User: The target is ribosomal protein uL22 from a Chloroflexota bacterium: MATVAESHLVKASAIRVPGSAHKKRLIANLVRGKKANDAMVTLKFMPQAAAKDVAKVVATAIANAENNFGMNGDDLFIKSIMINDAPALKRRRFASRGRSVLRLKRYSHIHVVVTEQEGKVA

The starting nanobody is: QVQLVESGGGLVQPGGSLRLSCVDSRSSFSDYVMNWYRQAPGKERELVAALADDYPIDYADSVKGRFTISRDNAKNTVYLQMRDLKPEDTAVYYCNLRDVWTLRYSPWGQGTQVTVSS

This is the structural model for those sequences.
Amino acid sequence: MATVAESHLVKASAIRVPGSAHKKRLIANLVRGKKANDAMVTLKFMPQAAAKDVAKVVATAIANAENNFGMNGDDLFIKSIMINDAPALKRRRFASRGRSVLRLKRYSHIHVVVTEQEGKVA
Amino acid sequence: QVQLVESGGGLVQPGGSLRLSCVDSRSSFSDYVMNWYRQAPGKERELVAALADDYPIDYADSVKGRFTISRDNAKNTVYLQMRDLKPEDTAVYYCNLRDVWTLRYSPWGQGTQVTVSS
Repeated sequence: MATVAESHLVKASAIRVPGSAHKKRLIANLVRGKKANDAMVTLKFMPQAAAKDVAKVVATAIANAENNFGMNGDDLFIKSIMINDAPALKRRRFASRGRSVLRLKRYSHIHVVVTEQEGKVA
Repeated sequence: QVQLVESGGGLVQPGGSLRLSCVDSRSSFSDYVMNWYRQAPGKERELVAALADDYPIDYADSVKGRFTISRDNAKNTVYLQMRDLKPEDTAVYYCNLRDVWTLRYSPWGQGTQVTVSS
């Protein structure tokens, strides 16, 4: 079965990216639904490390669309961007007077889907 | 100008394993995504796996669970560990850097041939 739908949705995912899902969701909310190239400009000028991580996944989705499906990157929109929690890494750190505390190093997943804007045929 | 050199290809039987290597003479990957692409005869080049810093970004659905992308920063080398190889994996494999912001690719090399047949 051949479907045109596969040429409309292109994905990229980053697995176990350092950093909490909360920080990445703030960034994702700023770019969800935008034209992919406009999102890349927005992300470029943000100071947060999470913005660079999101940008790498969006850029990869754009590249997949261009290279695997022959799409024009200028026509792409961020259809979805989802941030999921991943298992944390437990770490111990020494505190004052020889005590130790348990710290969590958090990880998250970034899932991006881009699509061409269709349906509003000129 | 980045020059990437692919190696590690060869002829293997179905179910076999190979590890491809991609050496990059540059010292920094922070604004780049490292990619492995493949191109089978008569088909378009497709992304196989992508790596940002210490985490993989993408695997093609056809290779998930079988291929692993990784990096050794001391050797400036990115690896593609391929396991449980299938005839459908037969292709020329290319490594490439993509600038995160400009989306420009480094020049494509000659690639390394992977052939899976009995």

Where do they meet?

Reply: The nanobody covers a helical face of the target, roughly M40 to N68, and its CDR2 lies beside a strand and loop spanning target K11 to P18. Numbering runs sequentially along each chain, without an antibody scheme. All structures here are models, so every effect on binding is a prediction, not a measurement.

User: What happens with A52E, D58E and Y105W in the nanobody?

Reply: This mutant is predicted to impair binding severely. In the parent sequence, A52 rests against target K56, while D58 and Y105 hydrogen-bond to target N64 and N67. Larger side chains may not fit there, but the mutant cannot be placed reliably, and no single substitution can be blamed.

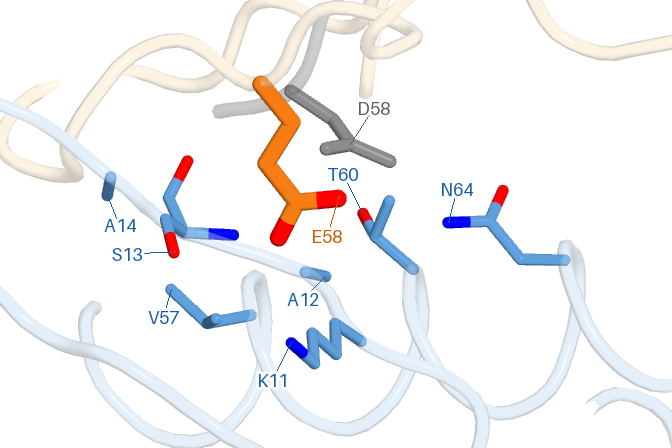
D58E overlaid on the parent's pose near target T60 and N64, with the old side chain gray, the new one orange and target residues blue. In every panel, a dashed line is a polar contact in that particular model; some don't hold up in repeat predictions, and the text doesn't count them.

User: And S30E, A50Y and I57D?

Reply: They too are predicted to impair binding greatly, leaving no dependable model of the complex. S30 originally makes a backbone hydrogen bond with target K56, A50 grazes target T60, and I57 nestles against target K56, V57 and T60. Burying a charge at 57 or crowding position 50 could each be costly.

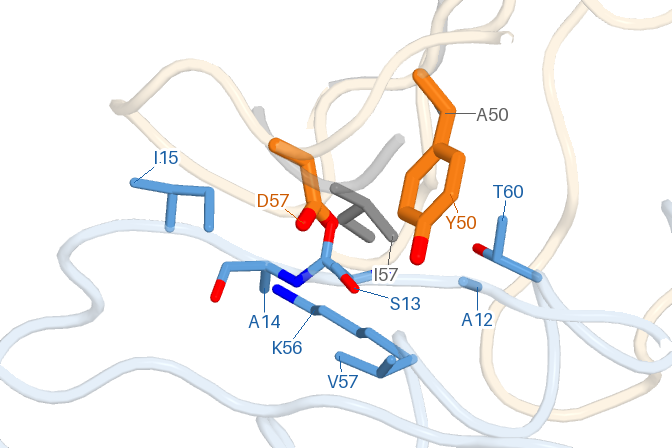
I57D and A50Y overlaid on the parent's pose near target K56, V57 and T60.

User: What about V33F, P56T and I57V?

Reply: The combination is predicted to impair binding. Position 33 shifts from target K56 to A59 and T60, and position 56 leaves the strand for target V57 and T60, while the shortened residue 57 loses steady contact. Binder Y55 also gives up its hydrogen bond to target D53, suggesting that CDR2 settles less favorably.

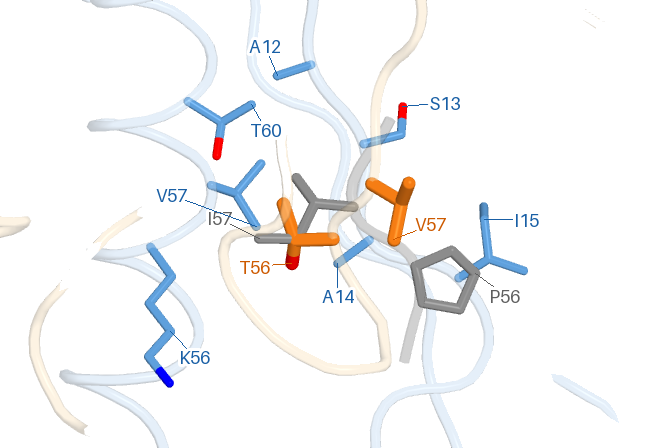
P56T and I57V beside target S13, A14, V57 and T60.

User: Suppose I57V is paired with R98Q?

Reply: That is predicted to impair binding sharply, with no trustworthy arrangement of the chains. In the parent sequence, CDR3's R98 hydrogen-bonds to target T60 and lies against A63. Glutamine lacks its reach and charge, though the trimming of I57 may also contribute.

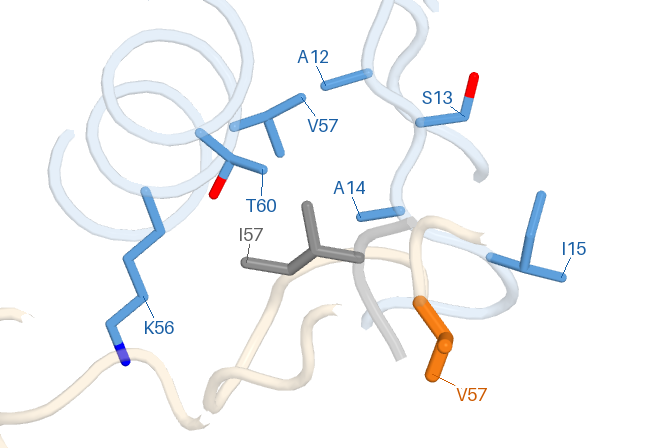
I57V overlaid on the parent's pose near target K56, V57 and T60.

User: How do V33T and P56V fare?

Reply: They are predicted to improve binding, and this mutant becomes the parent sequence. T33 only brushes target T60, where valine leaned on target K56. P56 merely skimmed the target, but V56 forms a backbone-to-backbone hydrogen bond with target I15. Unlike proline, valine has a backbone NH and favors extended strands, which may explain the gain, although T33's share is unknown.

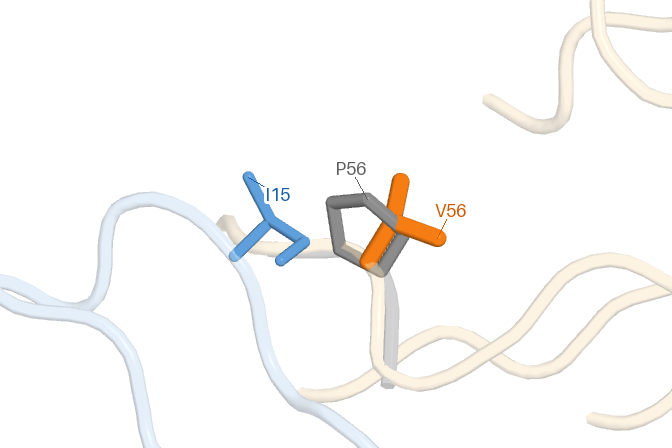
P56V beside target I15.

User: What do Y32H, T33V and I57V do on that background?

Reply: They are predicted to leave binding about unchanged, so they are not kept. H32 gains a glancing contact with target K56, and V33 rests on that lysine again. Residue 57 moves its backbone hydrogen bond from target S13 to A14, while binder W101 loses touch with target K52. These exchanges may simply balance.

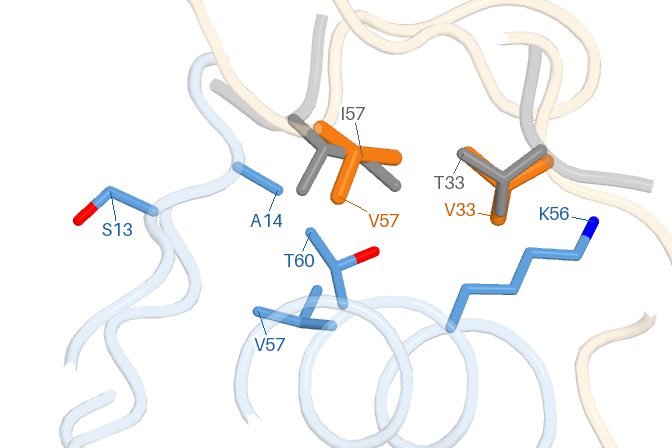
I57V and T33V with target S13, A14, K56, V57 and T60.

User: What about Y55A alone?

Reply: It is predicted to impair binding drastically. The ring of CDR2's Y55 sits against target A14, V17 and P18, and its hydroxyl can supply the hydrogen bond to target D53. Alanine offers neither feature and yields no credible complex, which suggests that this tyrosine is an anchor.

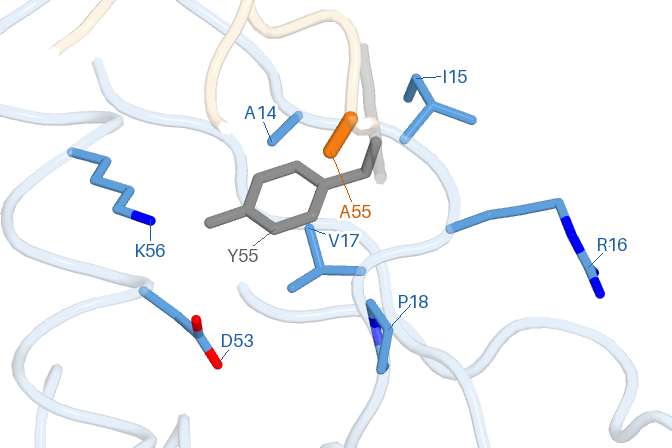
Y55A with target A14, V17, P18 and D53.

User: And D31E with D54G?

Reply: Predicted binding stays much the same, and the parent sequence stands. E31 preserves CDR1's salt bridge to target K52, so either acid seems to serve. Glycine at 54 gives up only a faint contact with target P18.

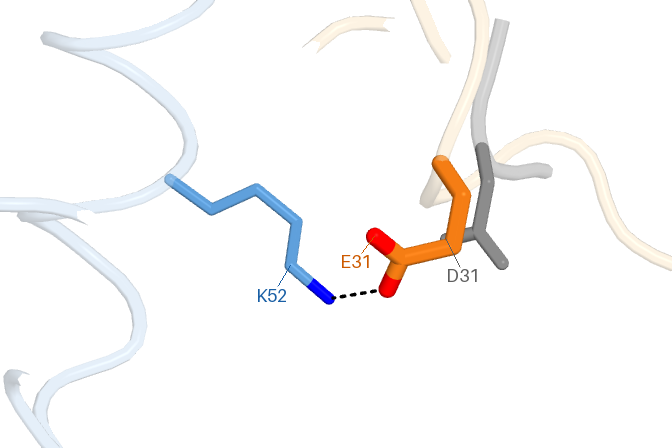
D31E beside target K52.

User: What comes of Y55H and V56T?

Reply: The pair is predicted to impair binding heavily, and the nanobody's placement becomes uncertain. Histidine is shorter and more polar than tyrosine, so it may fail to cover target V17 and P18 while reaching target D53. Threonine could in principle keep V56's backbone bond to target I15, but its effect is not isolated.

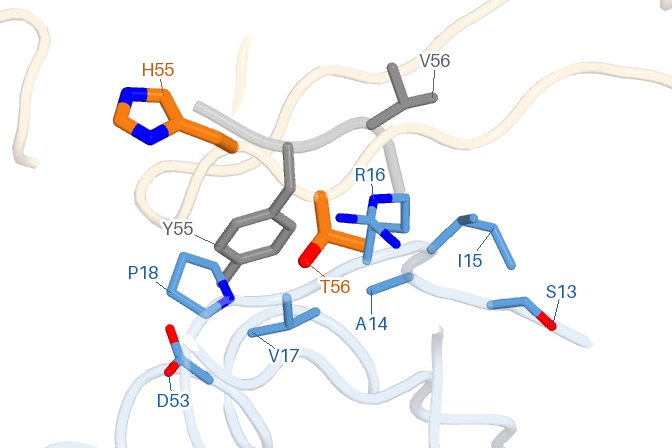
Y55H and V56T overlaid on the parent's pose near target I15, V17, P18 and D53.

User: How about S30G and D53E?

Reply: They are predicted to make little difference to binding and are not carried forward. Position 30 has only marginal contact before and after. Binder E53 loses the aspartate's salt bridge to target K56, and binder A52 slips off the same lysine, so those contacts appear dispensable here.

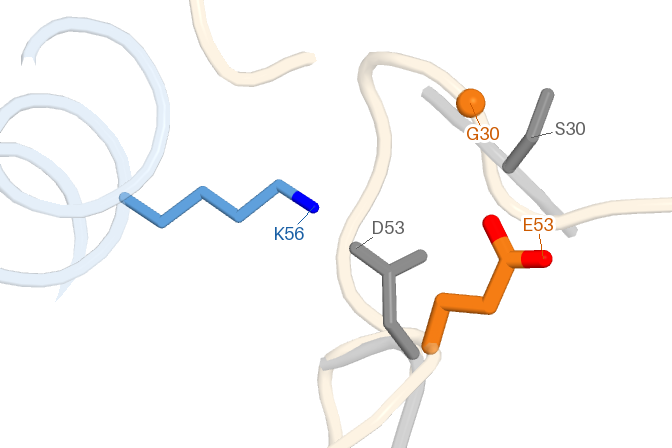
S30G and D53E near target K56.

User: What does V100Q do?

Reply: V100Q is predicted to impair binding. In CDR3, valine fits against target A55 and K56. Glutamine keeps the K56 contact and hydrogen-bonds to the backbone of target K52, but it loses A55, and neighboring W101 comes away from K52. A compact nonpolar group seems worth more here than the added hydrogen bond.

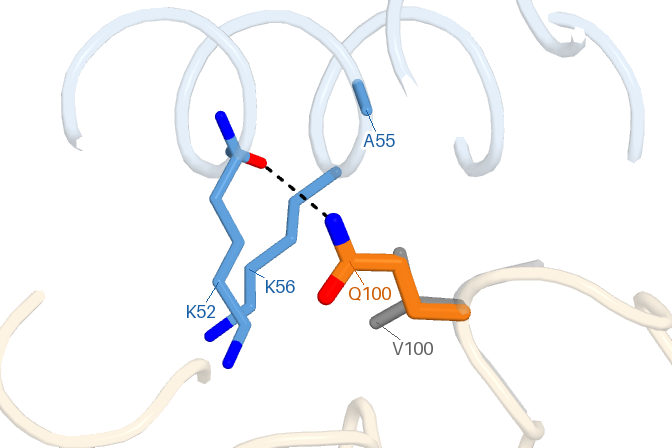
V100Q with target K52, A55 and K56.

User: And Y55L together with I57S?

Reply: These are predicted to impair binding strongly, without a convincing bound structure. Leucine remains hydrophobic but cannot make Y55's hydrogen bond to target D53. Serine removes most of the nonpolar bulk that I57 sets against target K56 and T60. Either loss could matter.

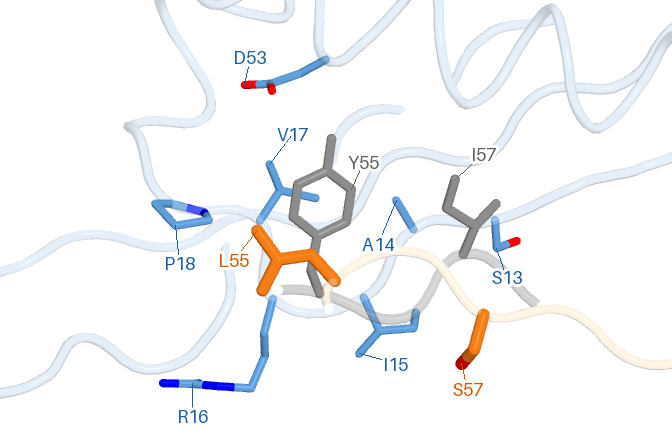
Y55L and I57S with target S13, A14, V17, P18 and D53.

User: What if CDR3 takes W101I and L103W?

Reply: The mutant is predicted to impair binding severely, and no reliable complex emerges. The parent's W101 spreads across target M40, L43, K44, K52 and A55, a surface that isoleucine probably cannot cover. Tryptophan may also be too large where L103 meets target A59 and I62.

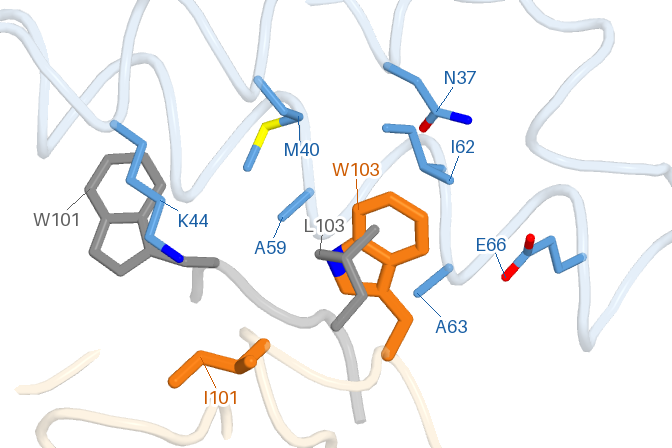
W101I and L103W with target M40, K44, A59 and I62.

User: How does Y55L behave with R98D?

Reply: Together they are predicted to impair binding greatly, again leaving the bound position unresolved. Besides removing Y55's ring and hydroxyl, the mutant replaces the arginine that contacts target T60 and A63 with a short acid. That charge might be unwelcome near target E66.

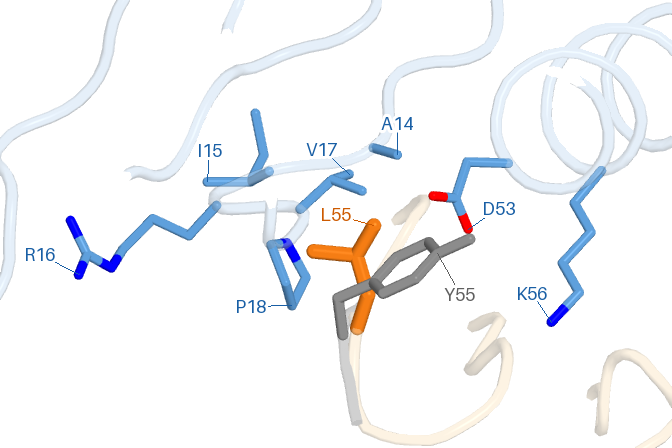
Y55L overlaid on the parent's pose near target A14, V17, P18 and D53.

User: What about S30I and D53G?

Reply: This pair is predicted to impair binding. Like serine, I30 only skirts target K52 and K56, while G53 loses the salt bridge to K56. That bridge also disappears in the neutral D53E mutant, and binder I57 and D58 gain contacts here, so the contacts do not explain the decline.

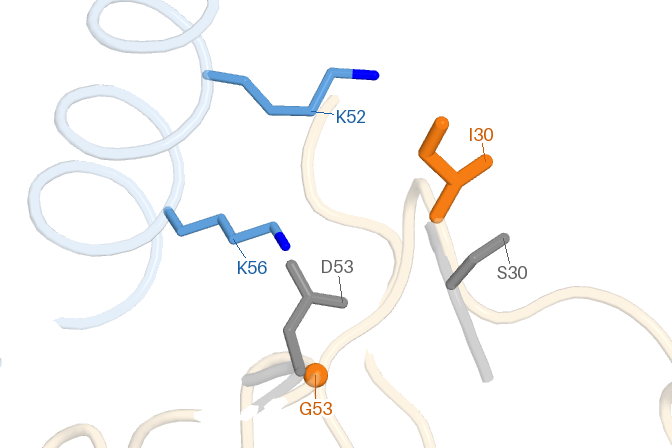
S30I and D53G near target K52 and K56.

User: What happens with Y32H, I57V and L103G?

Reply: They are predicted to improve binding, giving a new parent sequence. H32 grazes target K56, and binder V57 bonds to the backbone of target A14 instead of S13 while resting on target V57 and T60. Binder D58 gains contacts with target A12, S13 and T60. G103 abandons target A59 and I62, and the hydrogen bonds from binder V56 to target I15 and binder R98 to target T60 lapse.

Y32H and I57V also appear in a neutral mutant with T33V, so the difference may lie in G103, in keeping T33, or in both.

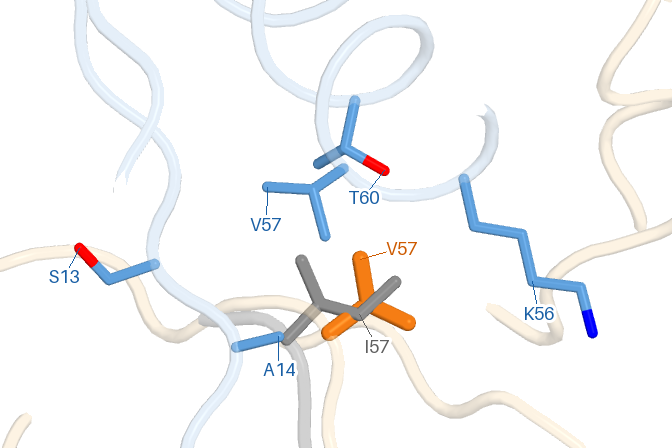
I57V with target S13, A14, V57 and T60.

User: And D58Y?

Reply: It is predicted to improve binding and is kept. The aspartate touches target A12, S13 and T60 and hydrogen-bonds to N64. Tyrosine lets go of the strand, lies along target T60 and N64, and hydrogen-bonds to N64 and N68. Framework L47 gains contact with target A63 and N64, and binder V56 recovers its bond to target I15, although binder V57 loses its bond to A14. A ring with a polar tip apparently suits this asparagine-rich stretch of helix.

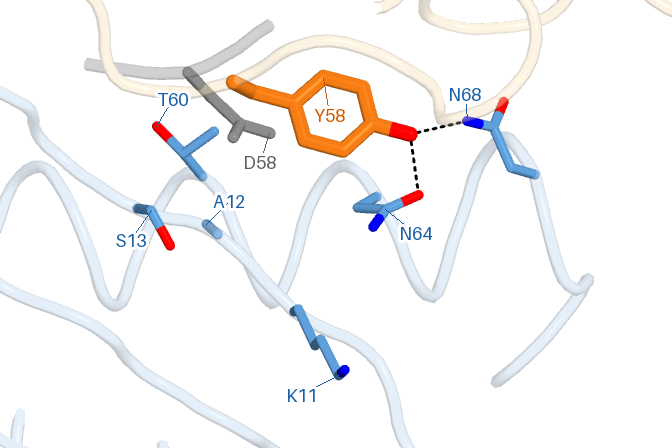
D58Y with target A12, S13, T60, N64 and N68.

User: Which design comes out best overall?

Reply: The one carrying Y32H, V33T, P56V, I57V, D58Y and L103G, which is predicted to bind far better than the start, with a confidently modeled interface: QVQLVESGGGLVQPGGSLRLSCVDSRSSFSDHTMNWYRQAPGKERELVAALADDYVVYYADSVKGRFTISRDNAKNTVYLQMRDLKPEDTAVYYCNLRDVWTGRYSPWGQGTQVTVSS

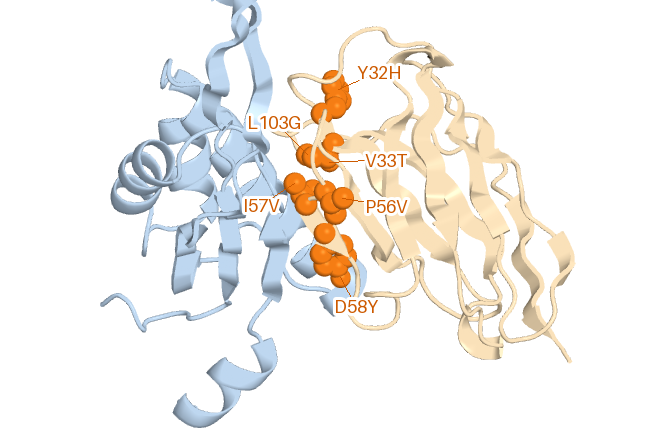
The whole final complex, with the target pale blue, the nanobody pale orange and side chains that differ from the start as orange spheres.

User: So what does this target want from a binder?

Reply: The predictions favor a CDR2 that pairs with the target's strand, with tyrosines on either side. Binder Y55 covers target A14 and V17 and hydrogen-bonds to target D53, valines at 56 and 57 make backbone bonds to target I15 and S13, and Y58 engages target N64 and N68.

In CDR3, they favor a compact hydrophobe at 100 against target A55 and K56. They also support keeping W101 on target M40, L43 and K44, and R98, which forms a salt bridge with target E66 in the final model, though neither is changed alone. In CDR1, either acid at 31 pairs with target K52, while position 103 needs no side chain in this design.

The clearest things to avoid are replacing Y55 and putting glutamine at 100. Polar residues at 57 and the loss of R98 or W101 also look risky, although that evidence comes only from combined substitutions.